Nanobody recognition of a helix-turn-helix protein from Bacteroidota

Target sequence: MTTGAILKAFRERNNLSQEDVASFLSVKREVLSYYENDSREAPLDVLEKLADLYGADLTDFFETEYNQVKANIAFAFRANGIEKSDLSEIAQFRKVVKNYFKILELERNNG

Starting nanobody sequence: DVQLQASGGGSVQAGGSLRLSCVASQNLSDSYLVGWYRQVPGSQRERVALIVRDSISYAGSVEGRFTISRDNAKNSIYLQMNNLKPEDSAVYYCRARYDGMYWGQGTQVTVSS

Backbone model:
């Protein structure tokens, strides 16, 4: 798999739109789209922010083996006890992430 | 315009050791990503060991047996391979990121039982 495909797979696993993640990164949605389709290589600082957002190891974005990529995505989503958490904790985590992006969007639109 | 030259491959019996080297033609301190990958004919190239900034990862099949290191002063990337197994036989490629991603030409490792 390519780095762009891996970034897209992590984003989709987290149920985030390109607009949500682009707002988090403070880039235009088109720029994130270029990173995800490999028409532009994401800078290291962007990859570090995405690793933090997705709960991934930075090296996960440079894995080439398909089944290992799927395993890494599953592990990152389950990390820090998500595997043991009930559904309400998972929903609250996603709500916090969505509210964070909503606050960032309101600040830009009202600025 | 970056060249990576891998060496140190060869034939060894199972349980033996080899050390692979990869020399870069540009200052290695300018690269935040270095690694070793391997490939057998008919398969995808698989990650063996990777350093990205301060993060290091290994394939599960080699963890505890292989060690990646870099020496920026010598523009060199190393892979120390201990307790080699026949399934480690492959062409090994070094990898580095500068303005793009670059690969070495590969060095053959053959482990006989």

The site combined helical target residues (Leu44, Leu47, Glu48, Leu58, Thr59 and Phe62) with loop residues (Glu41 to Pro43, Glu63 and Thr64), placing acidic groups alongside nonpolar ones. All structures and binding outcomes here were computed, and none was measured experimentally.

Each mutant was made from the incumbent, the best design so far, and compared with it. Numbering is sequential along each chain and follows no antibody scheme. Residues belong to the nanobody unless assigned to the target.

1. M101F left predicted binding about the same. In CDR3, Met101 had rested against target Phe62, and the phenylalanine did likewise. Either nonpolar side chain apparently served in this pose, and the starting design remained the incumbent.

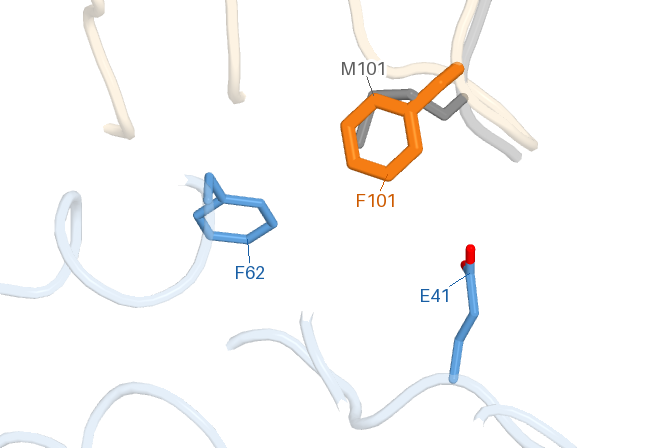
M101F beside target Glu41 and Phe62, with the old side chain gray, the new one orange and target residues blue, as in all close-ups. Only one of the repeated predictions is pictured each time, with dashes for its possible hydrogen bonds; the text follows the consensus of the predictions, so the two can differ.

2. V52Y + S55Y ranked far worse. In CDR2, Val52 had fitted against target Leu58, Thr59 and Phe62, while Ser55 grazed target Asp57, Leu58 and Thr59. The mutant could not be placed reliably on the target. Two large rings may have crowded this surface, but their separate effects were unknown.

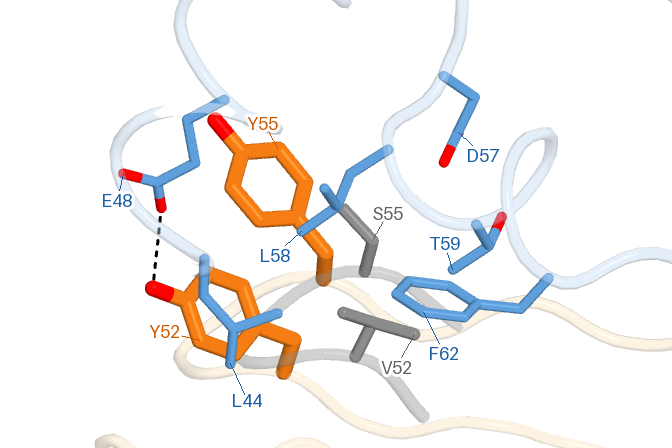
V52Y + S55Y with target Leu44, Glu48, Asp57, Leu58, Thr59 and Phe62.

3. Y32K + S57T was predicted to impair binding. Tyr32 in CDR1 had lain against target Leu44, which lysine scarcely reached. In CDR2, Thr57 still touched target Thr59 but lacked the serine's hydrogen bond to it. Arg97 gained contacts with target Leu44 and the backbone of target Ala42, while Met101 lost target Phe62. The losses seemingly outweighed the gains.

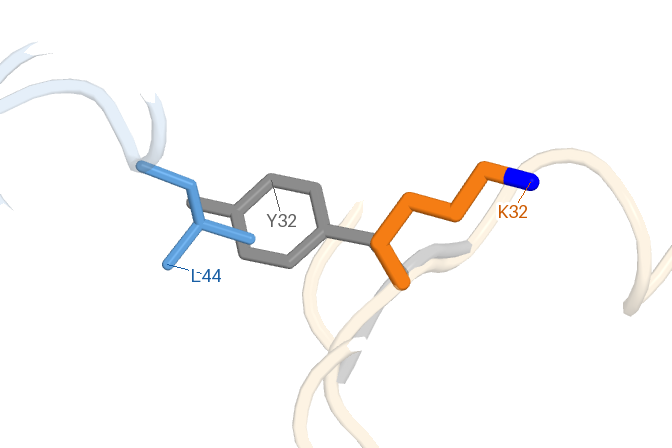
Y32K near target Leu44, with the old binder laid onto the new pose.

4. L50V + R95Q lowered predicted affinity. Leu50 in CDR2 had leaned on target Thr59, and Arg95 in CDR3 had only brushed target Phe62 and Thr64. The pair shortened one side chain and removed the other's charge, but no dependable pose emerged to show which mattered.

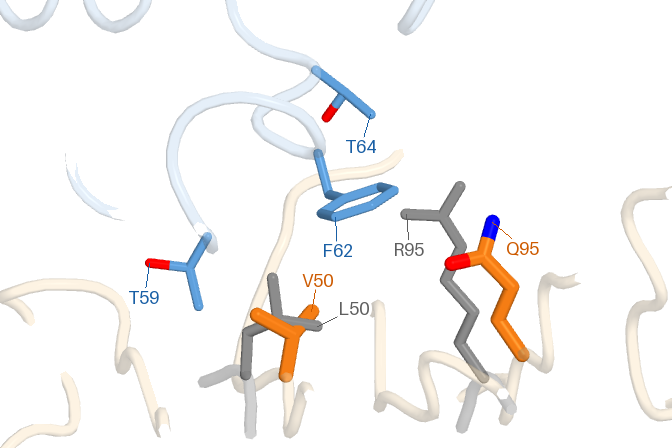
L50V + R95Q with target Thr59, Phe62 and Thr64.

5. L50Q + R53Y was predicted to bind far worse, and its placement was uncertain. Glutamine put a polar amide where Leu50 had met target Thr59. Arg53 in CDR2 had contacted target Leu44 and formed a salt bridge with target Glu48, which a neutral tyrosine could not reproduce. Either change could have been costly.

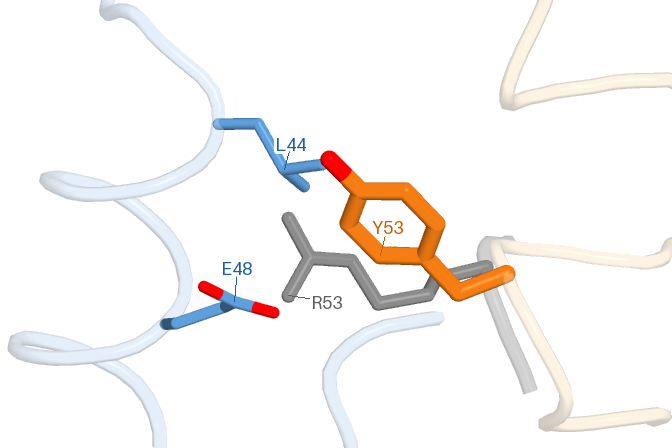
R53Y near target Leu44 and Glu48, with the mutant laid onto the earlier design's pose.

6. Y32K + R97Y + M101F ranked better and became the incumbent. The pose shifted. Lys32 retained the contact with target Leu44 and added a salt bridge to target Asp45. In CDR3, Arg97 had paired with target Glu41, whereas Tyr97 lay against target Pro43 and Leu44 and hydrogen-bonded to the latter's backbone. Arg95 took over the salt bridge to target Glu41, and Phe101 touched both that glutamate and target Phe62.

In the framework, Tyr37 and Arg45 lost their contacts around target Phe62 and Thr64, while Arg47 gained contacts with both. Y32K and M101F had appeared earlier without an overall gain, which pointed toward Tyr97 or the combination, although no mutant isolated R97Y.

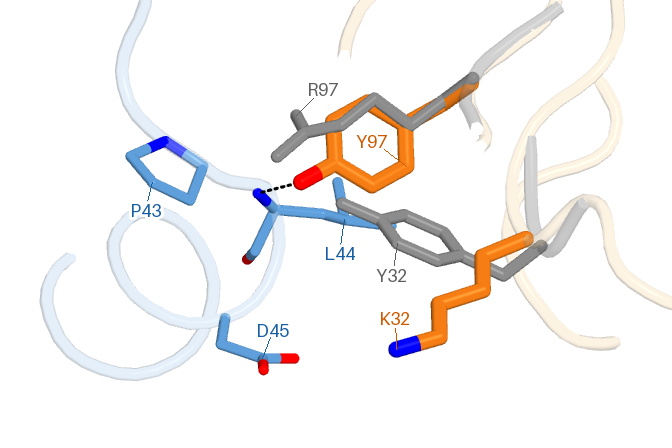
R97Y and Y32K near target Pro43, Leu44 and Asp45, with the old binder laid onto the new pose.

7. V52Y + Y98F increased predicted affinity, and both substitutions were carried forward. Val52 had touched target Leu58 and Thr59. Tyrosine kept the Leu58 contact and reached target Glu48, lying against it and forming a hydrogen bond. Lys32 also paired with target Glu48, and Leu50 and Arg47 gained contacts with target Thr59 and Glu63, respectively.

Position 98 in CDR3 made no steady contact before or after, so Tyr52 was the likelier contributor, though this was unproven. V52Y had also been present in mutant 2, suggesting that its value depended on the accompanying substitutions or the pose.

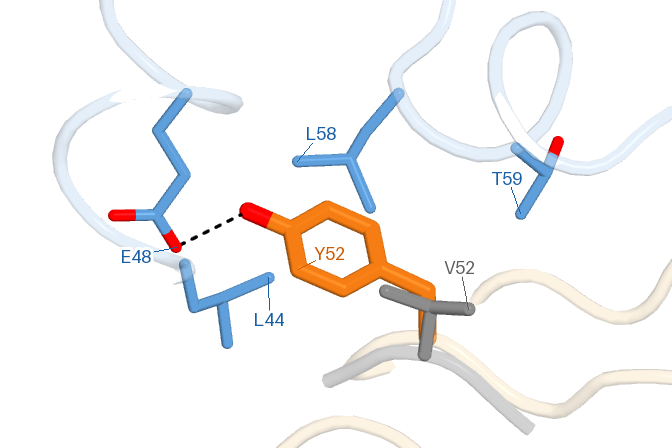
V52Y with target Leu44, Glu48, Leu58 and Thr59.

8. L50H + R95F ranked far worse and yielded no trustworthy pose. Leu50 had by then been touching both target Thr59 and Phe62, a setting that a polar imidazole might suit poorly. Phenylalanine also removed the charge with which Arg95 had paired with target Glu41.

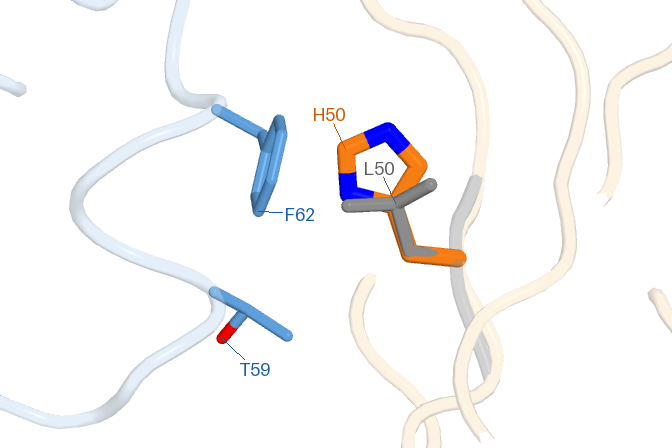
L50H near target Thr59 and Phe62, with the mutant laid onto the earlier design's pose.

9. L33V + L50I + Y52F sharply decreased predicted affinity, leaving the binding mode unresolved. Leu33 in CDR1 had spanned target Leu44 and Phe62, and Leu50 had met target Thr59 and Phe62. Their replacements branch closer to the backbone and may have fitted less well, while Phe52 lacked the hydroxyl for bonding to target Glu48. Chemically conservative changes were thus poorly tolerated together.

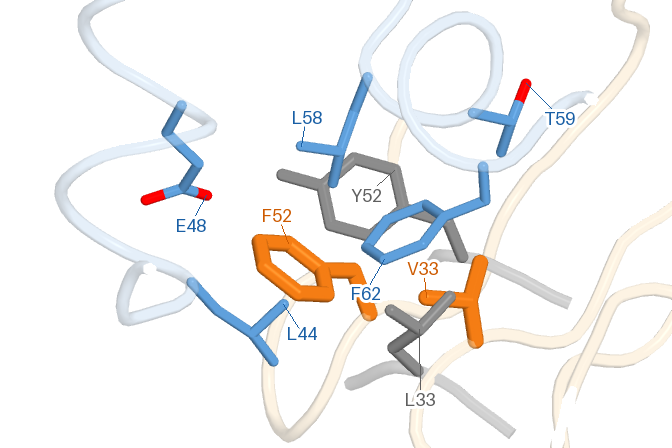
Y52F and L33V with target Leu44, Glu48, Leu58, Thr59 and Phe62.

10. L33R + R95K + Y97L was predicted to bind far worse. Arginine introduced a charge where Leu33 had touched nonpolar target Leu44 and Phe62. Lysine preserved the charge of Arg95, the partner of target Glu41, with less reach, and leucine removed the ring that had covered target Pro43 and Leu44. Without a reliable pose, these possible causes could not be separated.

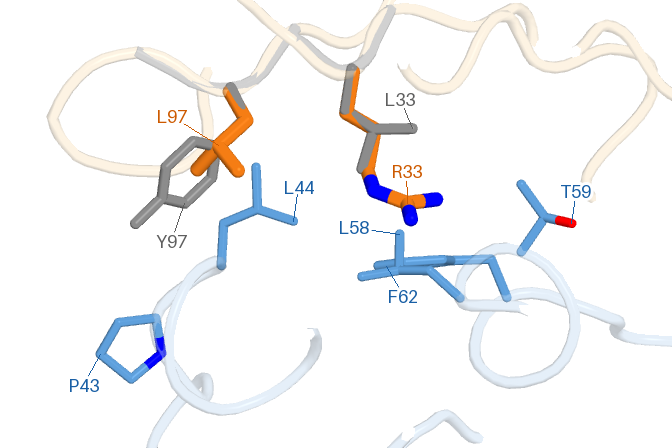
L33R and Y97L near target Pro43, Leu44, Leu58, Thr59 and Phe62, with the mutant laid onto the earlier design's pose.

11. L50Y + S57E was predicted to impair binding greatly, and no convincing complex formed in the model. Tyrosine may have been too large for the place Leu50 occupied against target Thr59 and Phe62. Glutamate replaced a serine that only skimmed target Thr59, adding negative charge near an already acidic site.

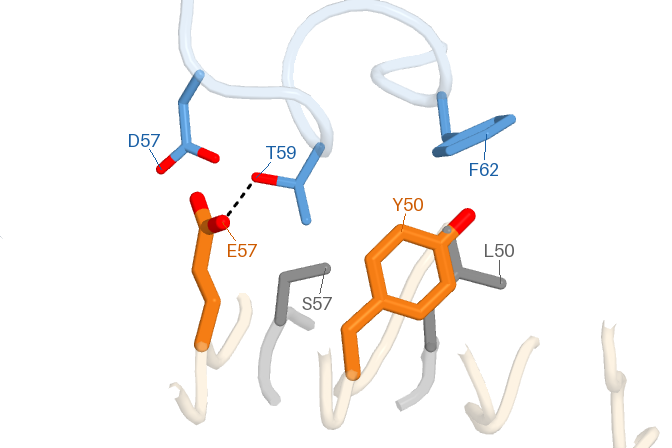
L50Y + S57E with target Asp57, Thr59 and Phe62.

12. Y97R + F101Y ranked far worse and adopted a different pose. The contacts of Tyr97 with target Pro43 and Leu44 disappeared, and the restored arginine instead hydrogen-bonded to the backbone of target Phe62. Tyr101 kept the contact with target Phe62 but lost target Glu41. The result was consistent with Tyr97 anchoring the incumbent's pose, though the added hydroxyl at 101 might also have interfered.

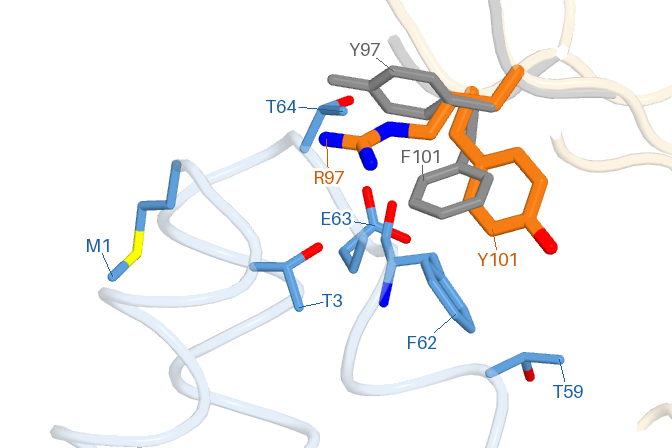
Y97R + F101Y near target Met1, Thr3, Thr59, Phe62, Glu63 and Thr64, with the old binder laid onto the new pose.

13. F101L was predicted to bind worse. Leucine still touched target Glu41 and Phe62 and added a backbone hydrogen bond to the glutamate, while Leu33 gained target Leu58. However, Arg95 lost its salt bridge to target Glu41, and Tyr97 lost target Pro43. In this pose, the phenyl ring may have helped to position its CDR3 neighbours.

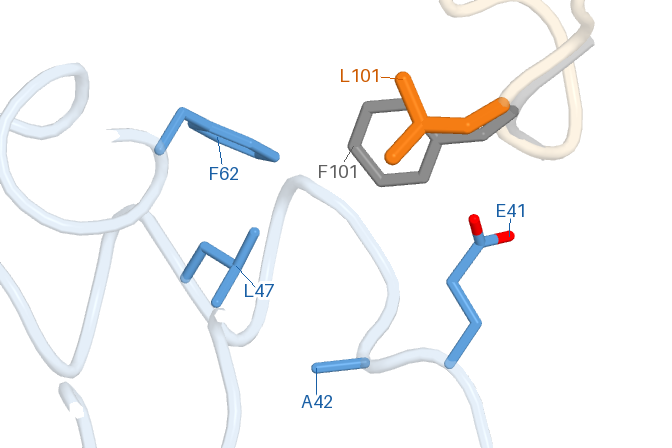
F101L with target Glu41, Ala42, Leu47 and Phe62.

14. L50G caused a large fall in predicted affinity, and the nanobody could no longer be placed with confidence. This single substitution showed that Leu50 mattered. Glycine probably left a gap against target Thr59 and Phe62, and may also have loosened CDR2.

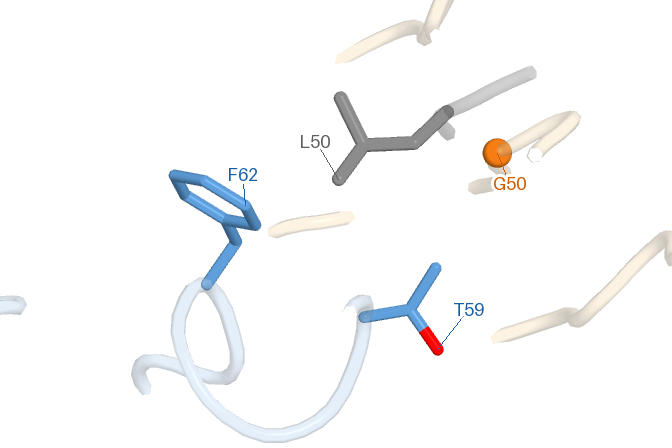
L50G with target Thr59 and Phe62.

15. K32H + Y97I ranked far worse. Lys32 had contacted target Leu44 and paired with target Glu48, whereas the shorter, mostly neutral histidine made only a glancing contact with the leucine. Ile97 touched target Leu44 and Phe62 but lacked the tyrosine's contact with target Pro43 and its hydrogen bond to the backbone of target Leu44. Nonpolar contact apparently did not compensate for the combined losses.

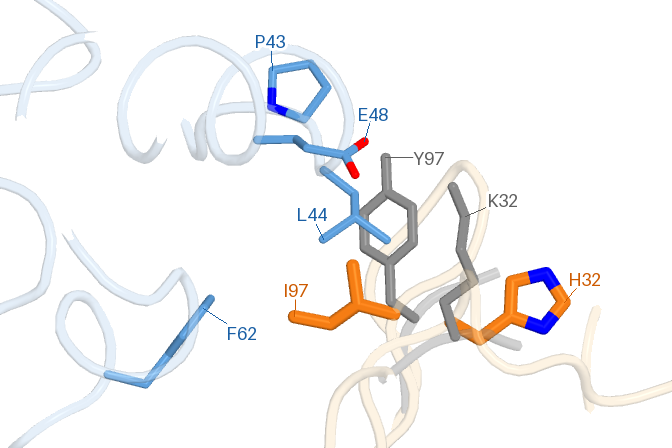
Y97I + K32H with target Pro43, Leu44, Glu48 and Phe62.

16. S57V was predicted to improve binding and gave the new incumbent. Ser57 had hydrogen-bonded to target Thr59 in the starting pose but now hardly reached it. Valine settled against that threonine, plausibly turning a poorly used polar position into a useful nonpolar contact. The gain came even though Arg47 lost its contact with target Phe62.

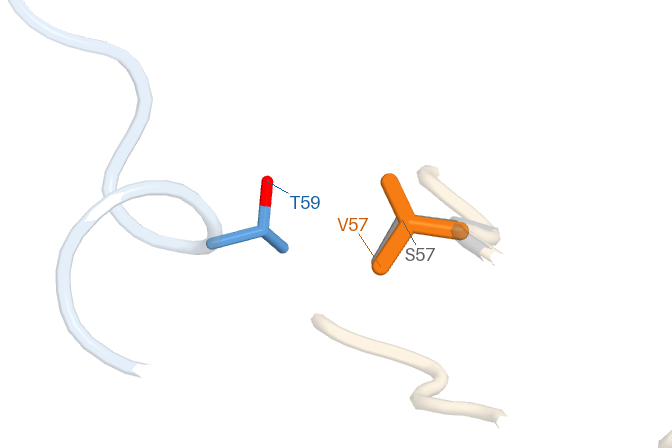
S57V with target Thr59.

17. R95S was predicted to bind far worse and gave no reliable pose. Serine had neither the length nor the charge for the salt bridge between Arg95 and target Glu41. The lone substitution established the importance of Arg95 in the model, probably through that pairing, although a role in supporting CDR3 remained possible.

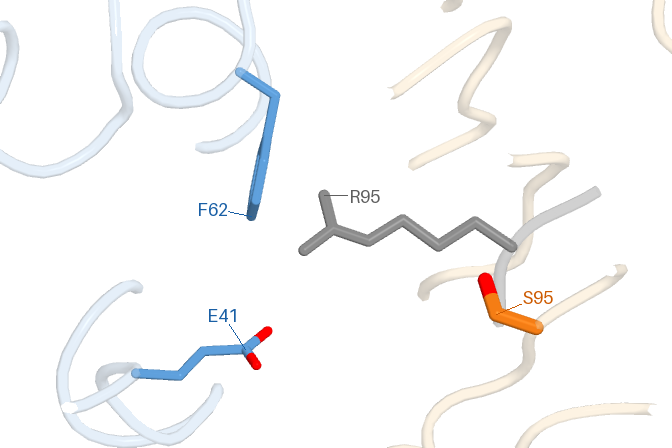
R95S with target Glu41 and Phe62.

The best design overall was mutant 16, carrying Y32K + V52Y + S57V + R97Y + Y98F + M101F. It ranked far better than the starting nanobody, and its interface was predicted with confidence.

Final nanobody sequence: DVQLQASGGGSVQAGGSLRLSCVASQNLSDSKLVGWYRQVPGSQRERVALIYRDSIVYAGSVEGRFTISRDNAKNSIYLQMNNLKPEDSAVYYCRAYFDGFYWGQGTQVTVSS

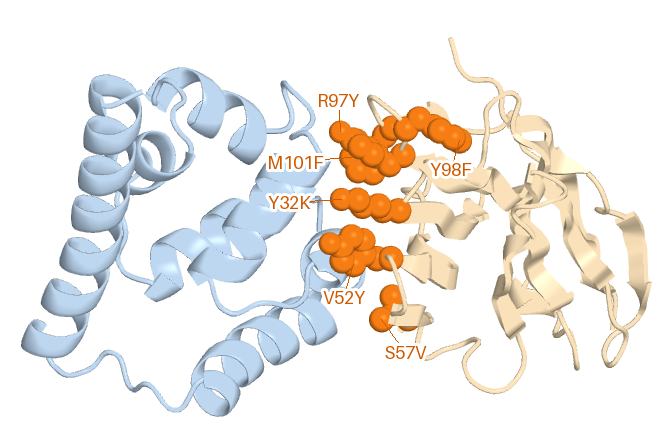
The whole final complex, with the target pale blue, the binder pale orange and side chains that differ from the start shown as orange spheres.

The predictions favored a close nonpolar fit bordered by positive charges. Leu33 and Leu50 met target Phe62, and Leu50 and Val57 met target Thr59. Rings suited three other positions: Tyr52 against target Leu44, Glu48 and Leu58, Tyr97 over target Pro43 and Leu44, and Phe101 against target Glu41, Leu47 and Phe62. Among the acidic groups, target Glu41 paired with Arg95, target Glu48 with Lys32 and Arg53, and target Glu63 with Arg47.

Single substitutions gave the firmest guidance, favoring leucine over glycine at 50, valine over serine at 57, arginine over serine at 95 and phenylalanine over leucine at 101. Every mutant that replaced Leu50, Arg95 or Tyr97 ranked lower, though most carried other changes. The predictions also argued, less directly, against a charge at 33, an acid at 57, tyrosines at both 52 and 55, and loss of the groups that engaged target Glu48.